# A minibinder interface with Ycf52

The target was the uncharacterized N-acetyltransferase Ycf52 of Pyropia yezoensis.

Target sequence: MIFWKNFFQNSNINASSEKNFKKLIVLDKTCDKIEFKDIYLSSNKNINLYELEQLCDSVGWVKRPLKKVKIALKNSSIIISLIQKKDANSKLVGFARATSDNGFNATIWDVVIHPDFQGLGLGKVVIHQLIQQLRQAEISTITLFAEPDVVSFYKKLGFIKDPDGVKGMFWYPR

Starting minibinder sequence: YEILPADGEPTVQTAKNGKEVLALSATDLDGNPKVLYIFEDKDGNKKVGPVDAKDANEAVLQEIAKQ

This is the structural model for those sequences.
Amino acid sequence: MIFWKNFFQNSNINASSEKNFKKLIVLDKTCDKIEFKDIYLSSNKNINLYELEQLCDSVGWVKRPLKKVKIALKNSSIIISLIQKKDANSKLVGFARATSDNGFNATIWDVVIHPDFQGLGLGKVVIHQLIQQLRQAEISTITLFAEPDVVSFYKKLGFIKDPDGVKGMFWYPR
Amino acid sequence: YEILPADGEPTVQTAKNGKEVLALSATDLDGNPKVLYIFEDKDGNKKVGPVDAKDANEAVLQEIAKQ
């Protein structure tokens, strides 16, 4: 029996019951070495709200009312999460969601990667998966609202800033 | 770093020298199919050798197994 063969199977996750659950191989290309982070990509809409709150807190977000977060998740067409499986424990380390009219448009929200897992390219993976699933659903227009410091990240992924001079306009309560 | 989503379960391949190597199909983020050869080198370090799927063959397996 090959002992290291089982490292793909040493989690509590039943792979046959979660078809949208993929192991991510993190390759350090400078030395042909796997970084064994045990990270999995999941499209399961059942999100542990406490883990999501902890993830958002880790990146310094202002705490949001859990009741509103629950409504937002319920009304999201696609949820992508990154889960670290280590021993019998799991930890949410990445998240993004998209809302859509399911006909024309979708908008990406709440893209977050846990600080200890940044710098590995996981943000690109999450966004790529969202785009892929939205394109498979024949959504033609995918939008987001980027803070200035991440505009270049999204441009590298093919997003266009202000196409044809179209502007985003925001209404804020006072 | 490069992130390669796996396309399923690995298969065990045994080289002529008796060394066991995992072969795992993956697709990189640009849509290019890959075979990831996953093995332990002579020092016990876990290594990966990604190969374009079109180039994966027995000779590549034998070279990897010598590491």

All structures and binding outcomes described here were predicted by computation, and none was measured.

## The binder's first and fifth strands

The first variant combined p.Pro5Met and p.Lys46Glu, and was predicted to outperform the starting binder. Met5 kept proline's contact with target Leu24 and also reached target Gln129, as a longer, flexible side chain can. Lys46 had rested against target Phe36, whereas Glu46 only grazed the target. The reach of Met5 may have helped, although the two effects could not be separated. Both substitutions were carried into the reference, meaning the best design so far.

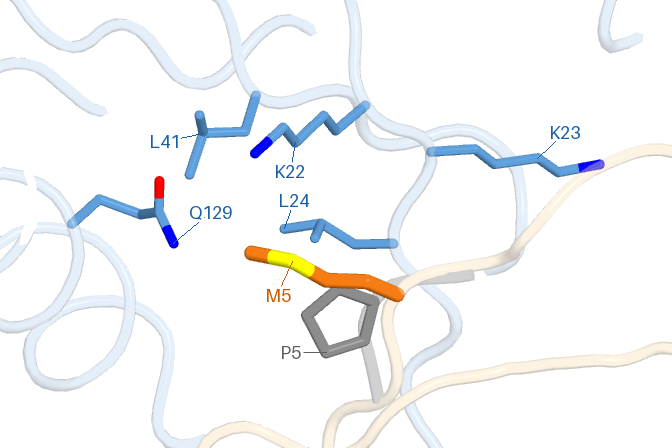
The p.Pro5Met site, with the old side chain in gray, the new one in orange, and target residues including Leu24 and Gln129 in blue. Throughout, dashed lines are the polar contacts of just the one model drawn; some don't hold up in repeat predictions, and the text doesn't count them.

Within the binder, p.Glu9Asp and p.Lys47Arg together decreased the predicted affinity. Binder position 9, in a loop, made no lasting contact with either side chain. Arg47 formed a salt bridge with target Asp32, which lysine had only brushed. These contacts did not explain the decline.

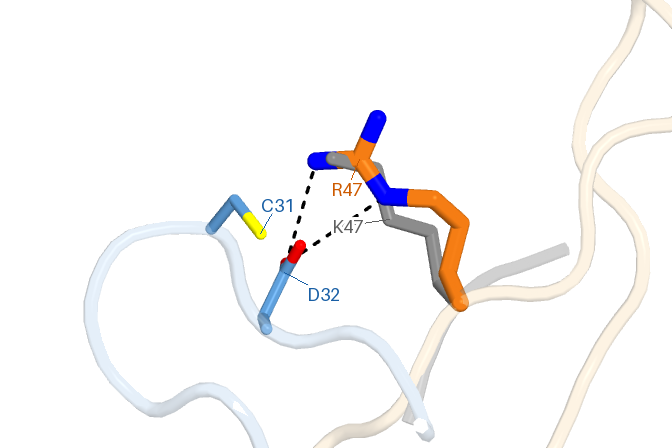
Substitution p.Lys47Arg beside target Cys31 and Asp32.

With p.Glu9Asp and p.Val48Ala present, the modelled hold on the target tightened, and this variant became the reference. Asp9 again had no steady partner. Val48 had pressed against target Leu27, Asp32, Lys33 and Ile34; alanine retained just the Ile34 contact and the backbone hydrogen bond to Asp32. A smaller side chain may have let the fifth strand sit more comfortably against the target backbone.

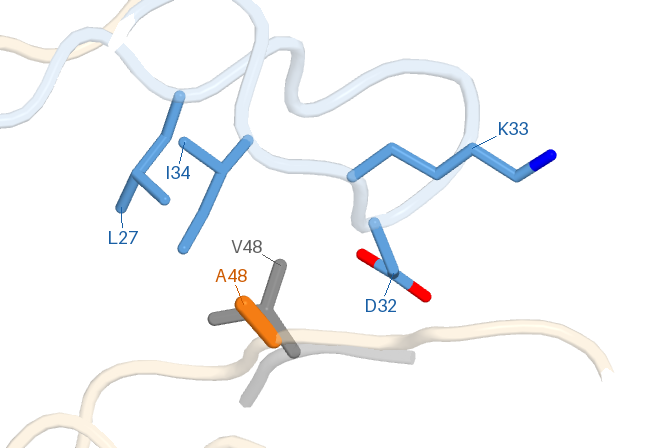
Substitution p.Val48Ala among target Leu27, Asp32, Lys33 and Ile34.

## The binder's amino terminus

The binder carrying p.Tyr1Ser and p.Pro10Ile fell far below the reference in predicted binding. Tyr1 had lain against target Asp28, Glu35 and Leu120, but the small serine made only glancing contacts. Ile10 preserved the loop's contact with target Phe8 and added target Ile13. Loss of the broad aromatic surface was the likelier cause, though removing proline could also have loosened the loop.

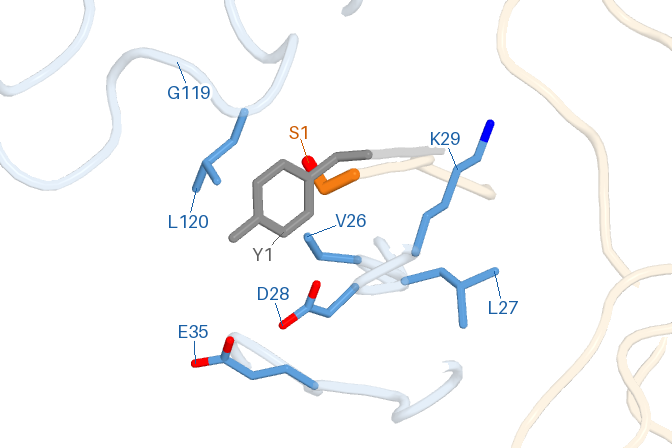
Substitution p.Tyr1Ser near target Asp28, Glu35 and Leu120.

Applied to the reference, p.Glu2Leu and p.Glu40Trp disfavored predicted binding. Leu2 kept the backbone hydrogen bond to target Leu27 and added packing there, but could not replace glutamate's salt bridge with target Lys29. Binder position 40 exchanged target Phe3 for Trp4, while binder Leu4 and Leu36 both lost contact with target Leu27. The missing charge pair plausibly contributed.

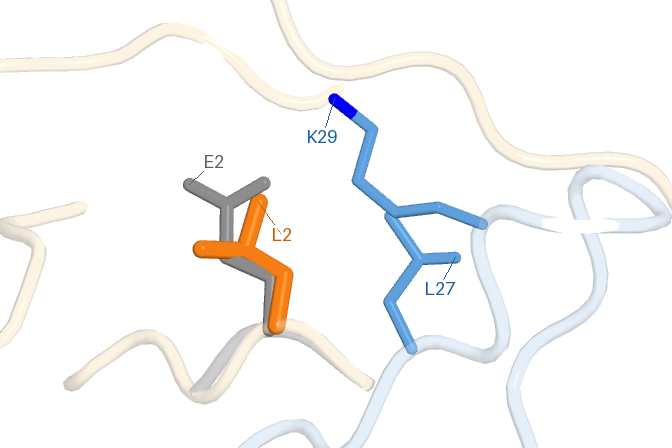
Substitution p.Glu2Leu beside target Leu27 and Lys29.

Assessed with p.Tyr1Arg and p.Glu46Asn, the binder was predicted to underperform the reference by a wide margin. Arg1 lay against target Val26, giving up the tyrosine's contacts without pairing with target Asp28 or Glu35. Asn46 remained peripheral, and binder Lys47 lost its hydrogen bond to target Cys31. A new salt bridge from binder Asp7 to target Lys22 apparently did not compensate. The result again suggested that position 1 suited an aromatic ring.

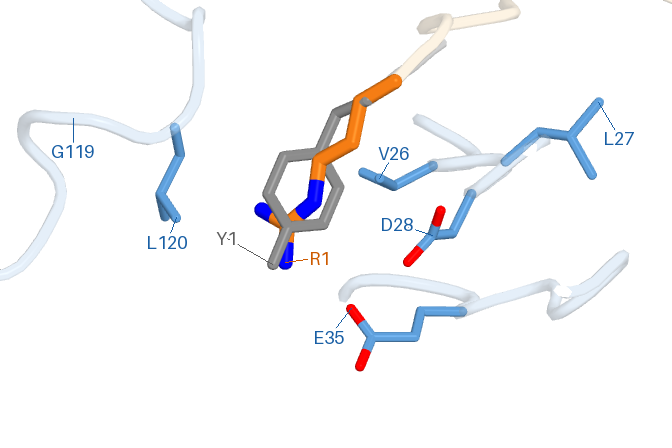
Substitution p.Tyr1Arg with target Val26, Asp28, Glu35 and Leu120.

## The target's strand and neighboring helix

Together, p.Leu36Met and p.Lys47Gly sharply decreased the computed affinity. Binder Leu36 had nestled against target Ile25 and Leu27, which the unbranched methionine scarcely reached. Gly47 lost the hydrogen bond to the backbone of target Cys31 and most contact with Asp32. Poorer nonpolar packing and a more flexible fifth strand could each have been responsible.

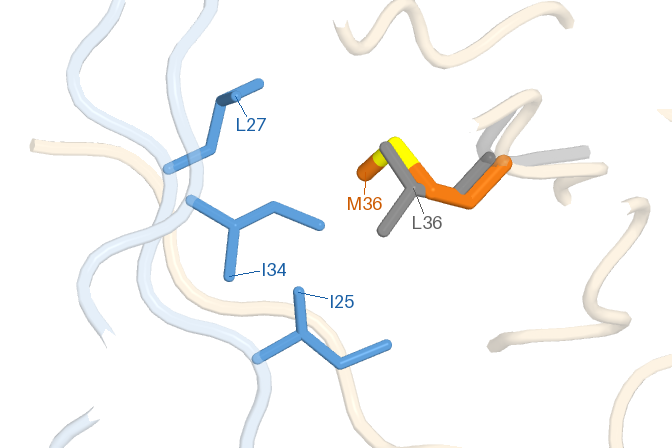
Substitution p.Leu36Met facing target Ile25, Leu27 and Ile34.

Once p.Leu29Arg and p.Leu36Arg were introduced, the predicted hold loosened greatly. Binder Leu29 had leaned on Lys124 and Val125 of the target helix, and binder Leu36 on Ile25 and Leu27 of the target strand. The variant could not be placed reliably, so its contacts were unknown. Positive charges were presumably ill suited to largely nonpolar sites, one of them bordered by a lysine.

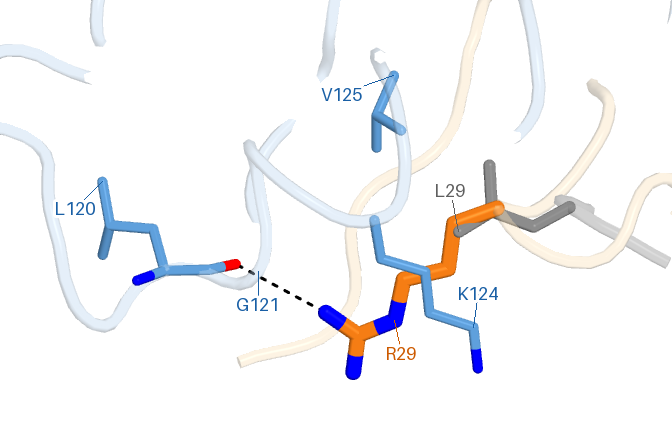
Substitution p.Leu29Arg near target Lys124 and Val125.

A variant bearing p.Ile3Ser and p.Lys47Asn was predicted to bind far less well than the reference. Ile3 had occupied a hydrophobic patch formed by target Leu24, Gly121, Leu122 and Val125, while Lys47 had engaged target Cys31 and Asp32. No dependable bound arrangement emerged. Small, polar serine probably covered that patch poorly, although Asn47 may have shared the responsibility.

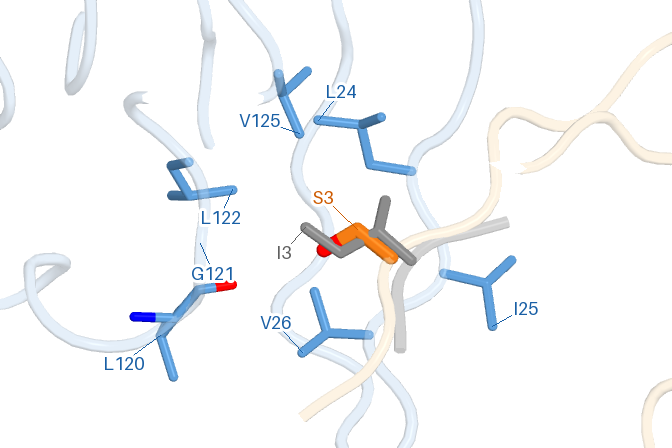
Substitution p.Ile3Ser at target Leu24, Gly121, Leu122 and Val125.

Introduced into the reference, p.Ile3Val and p.Gly49Arg favored predicted binding, and both were carried forward. Val3 no longer touched target Gly121 or Leu122, but stayed against Leu24 and Val125, preserving the nonpolar, beta-branched character that suits a strand. Arg49 formed a salt bridge with target Asp32, where glycine had made no stable contact. Neither substitution could be credited alone.

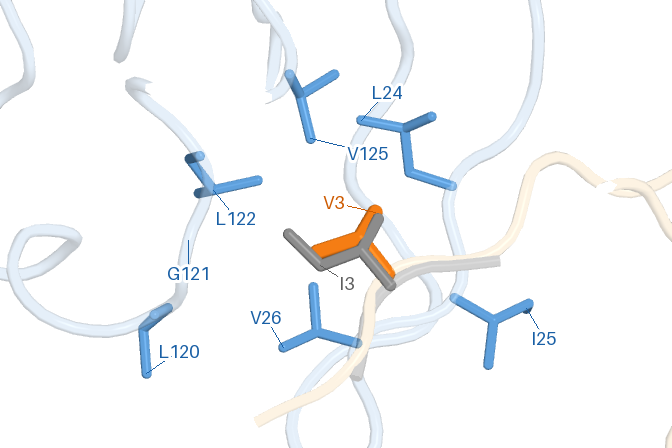
Substitution p.Ile3Val with target Leu24, Gly121, Leu122 and Val125.

## The paired strands

When p.Glu2Tyr and p.Lys42Asp were assessed, the binder was predicted to underperform the new reference. Tyr2 maintained the backbone bond to target Leu27 and lay against Leu27 and Lys29, but the salt bridge disappeared. Binder position 42 had no persistent contact before or after. As with leucine at position 2, extra packing seemed a poor exchange for a complementary charge.

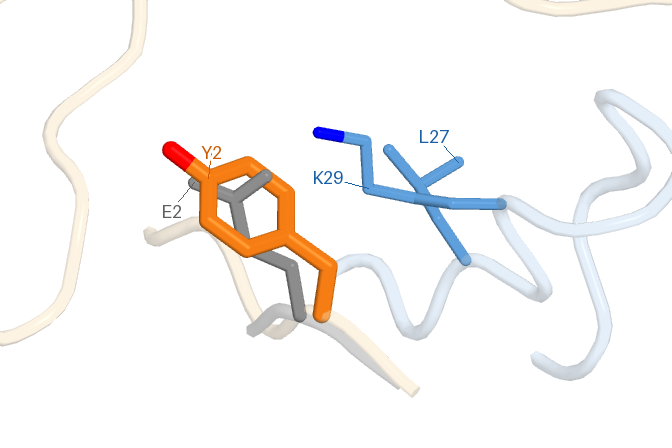
Substitution p.Glu2Tyr alongside target Leu27 and Lys29.

The combination of p.Leu4Ile and p.Ala6Tyr lowered the expected affinity. Both positions kept their backbone hydrogen bonds, to target Ile25 and Lys23 respectively, but Ile4 lost leucine's contact with target Leu27. Tyr6 reached target Ile25, which binder Leu24 ceased to touch. The large ring may therefore have displaced existing packing instead of adding to it.

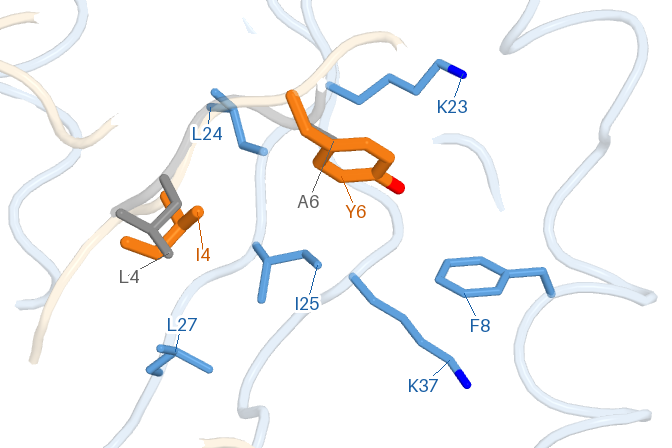
Substitutions p.Leu4Ile and p.Ala6Tyr along target Lys23, Ile25 and Leu27.

## The surfaces around target Asp32 and Trp4

With p.Ala26Val and p.Lys47Arg in place, the modelled hold stayed about the same, and the reference was retained. Binder position 26 had no steady contact in either form. Arg47 kept lysine's interactions with target Cys31 and Asp32 and added a salt bridge to the latter. As in the earlier Arg47 variant, that bridge came with no net benefit.

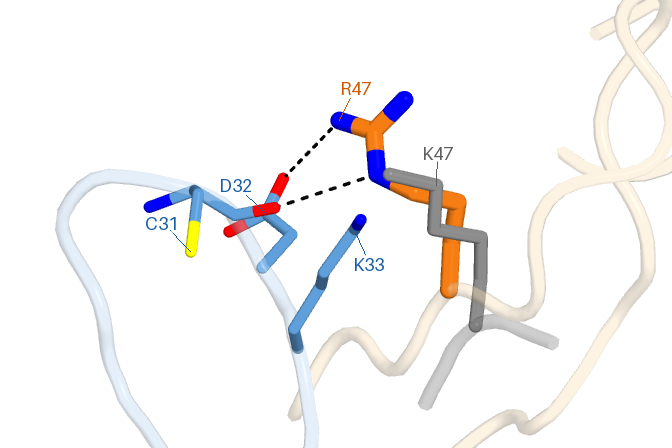
Substitution p.Lys47Arg near target Cys31, Asp32 and Lys33.

The binder carrying p.Glu20Trp and p.Leu22Trp trailed the reference in predicted binding. Trp20 was marginal to the interface, as glutamate had been. Leu22 had fitted against Phe3, Trp4 and Phe8 of the target, whereas Trp22 met only Trp4. This aromatic cluster seemed to accommodate a compact aliphatic side chain better than another large ring.

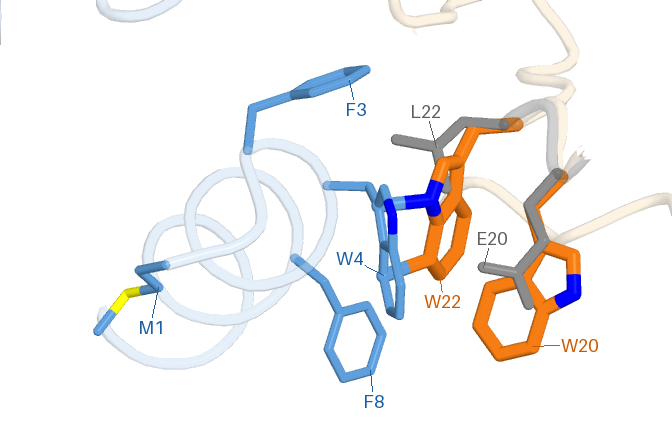
Substitutions p.Glu20Trp and p.Leu22Trp at target Phe3, Trp4 and Phe8.

Applied together, p.Ser25Pro and p.Ala48Val disfavored computed binding. Binder position 25 made no lasting target contact either way, although proline could have strained the third strand. Restoring Val48 recovered the contact with target Leu27, but the bridge from binder Arg49 to target Asp32 was lost. The outcome was consistent with a preference for alanine at position 48.

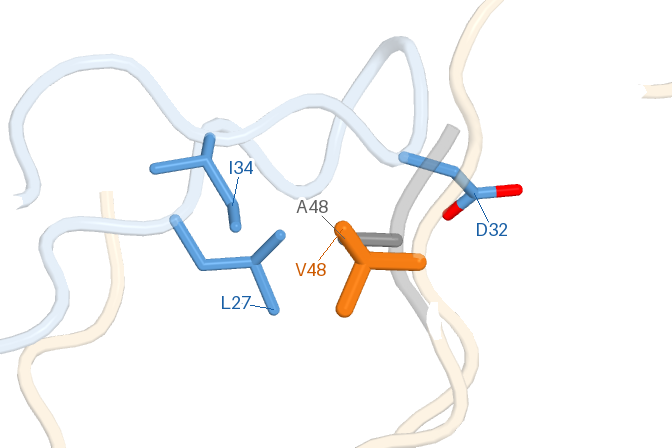
Substitution p.Ala48Val among target Leu27, Asp32 and Ile34.

Assessed with p.Glu2Leu and p.Ala48Val, the binder was predicted to perform far worse than the reference. Both new side chains touched target Leu27, and their backbone hydrogen bonds survived. However, binder position 2 lost its salt bridge to target Lys29, and Arg49 again lost its bridge to target Asp32. The missing charge at position 2 and the extra bulk at 48 may have compounded each other.

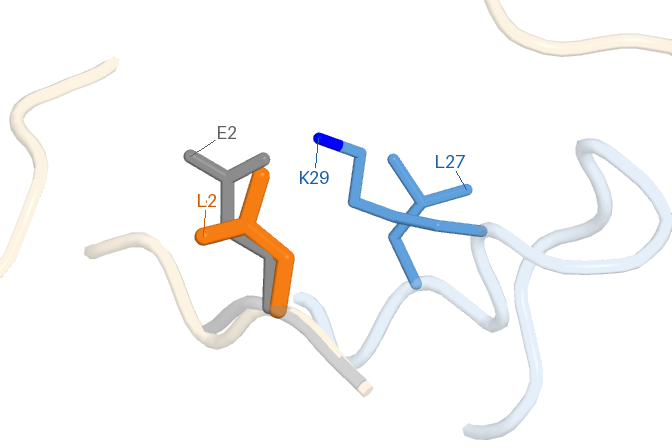
Substitution p.Glu2Leu with target Leu27 and Lys29.

Within the binder, p.Phe39Tyr and p.Arg49Val left the predicted affinity essentially unaltered, and neither was adopted. Either ring at position 39 only skimmed target Phe3. Val49 rested against target Asp32 in place of the salt bridge. That bridge thus appeared dispensable, and its loss alone was unlikely to explain the two preceding results.

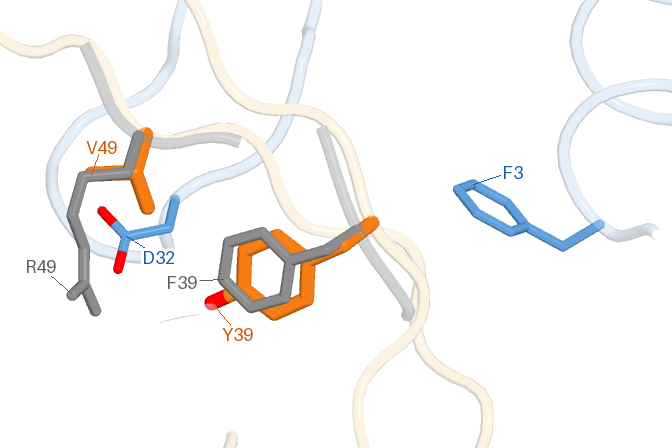
Substitutions p.Phe39Tyr and p.Arg49Val with target Phe3 and Asp32.

## The interface as a whole

The best design was the reference established by p.Ile3Val and p.Gly49Arg, which also carried p.Pro5Met, p.Glu9Asp, p.Lys46Glu and p.Val48Ala. It was predicted to bind far better than the starting minibinder, with a confidently modelled interface.

Final sequence: YEVLMADGDPTVQTAKNGKEVLALSATDLDGNPKVLYIFEDKDGNEKARPVDAKDANEAVLQEIAKQ

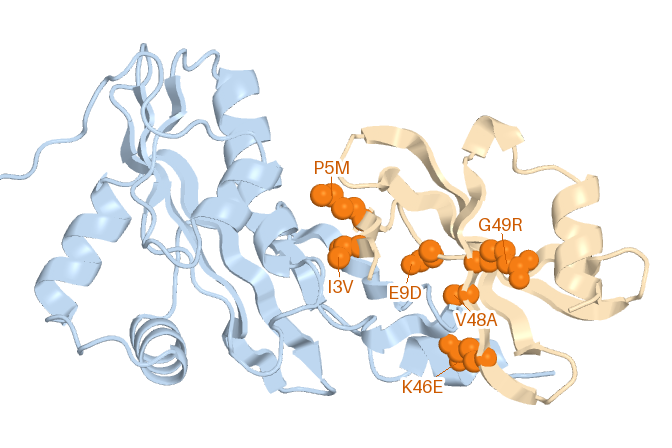
The whole final complex, with the target in pale blue, the binder in pale orange, and side chains differing from the start as orange spheres.

Because substitutions came in pairs, preferences at single positions remained inferences. The predictions favored a first strand whose backbone at positions 2, 4 and 6 paired with target Leu27, Ile25 and Lys23. Along this segment they favored tyrosine at 1, glutamate at 2 opposite target Lys29, a branched hydrophobic residue at 3, leucine at 4, methionine at 5 and a small residue at 6. Binder leucines at 22, 29 and 36 covered the target's aromatic cluster, helix and strand, respectively. Near target Asp32, lysine at 47 and alanine at 48 suited the binder, while position 49 accepted arginine or valine.

The predictions disfavored variants that removed the binder's ring at 1 or charge at 2, put polar or charged residues at 3, 29 or 36, shortened the side chain at 47, or added bulk at 6, 22 or 48.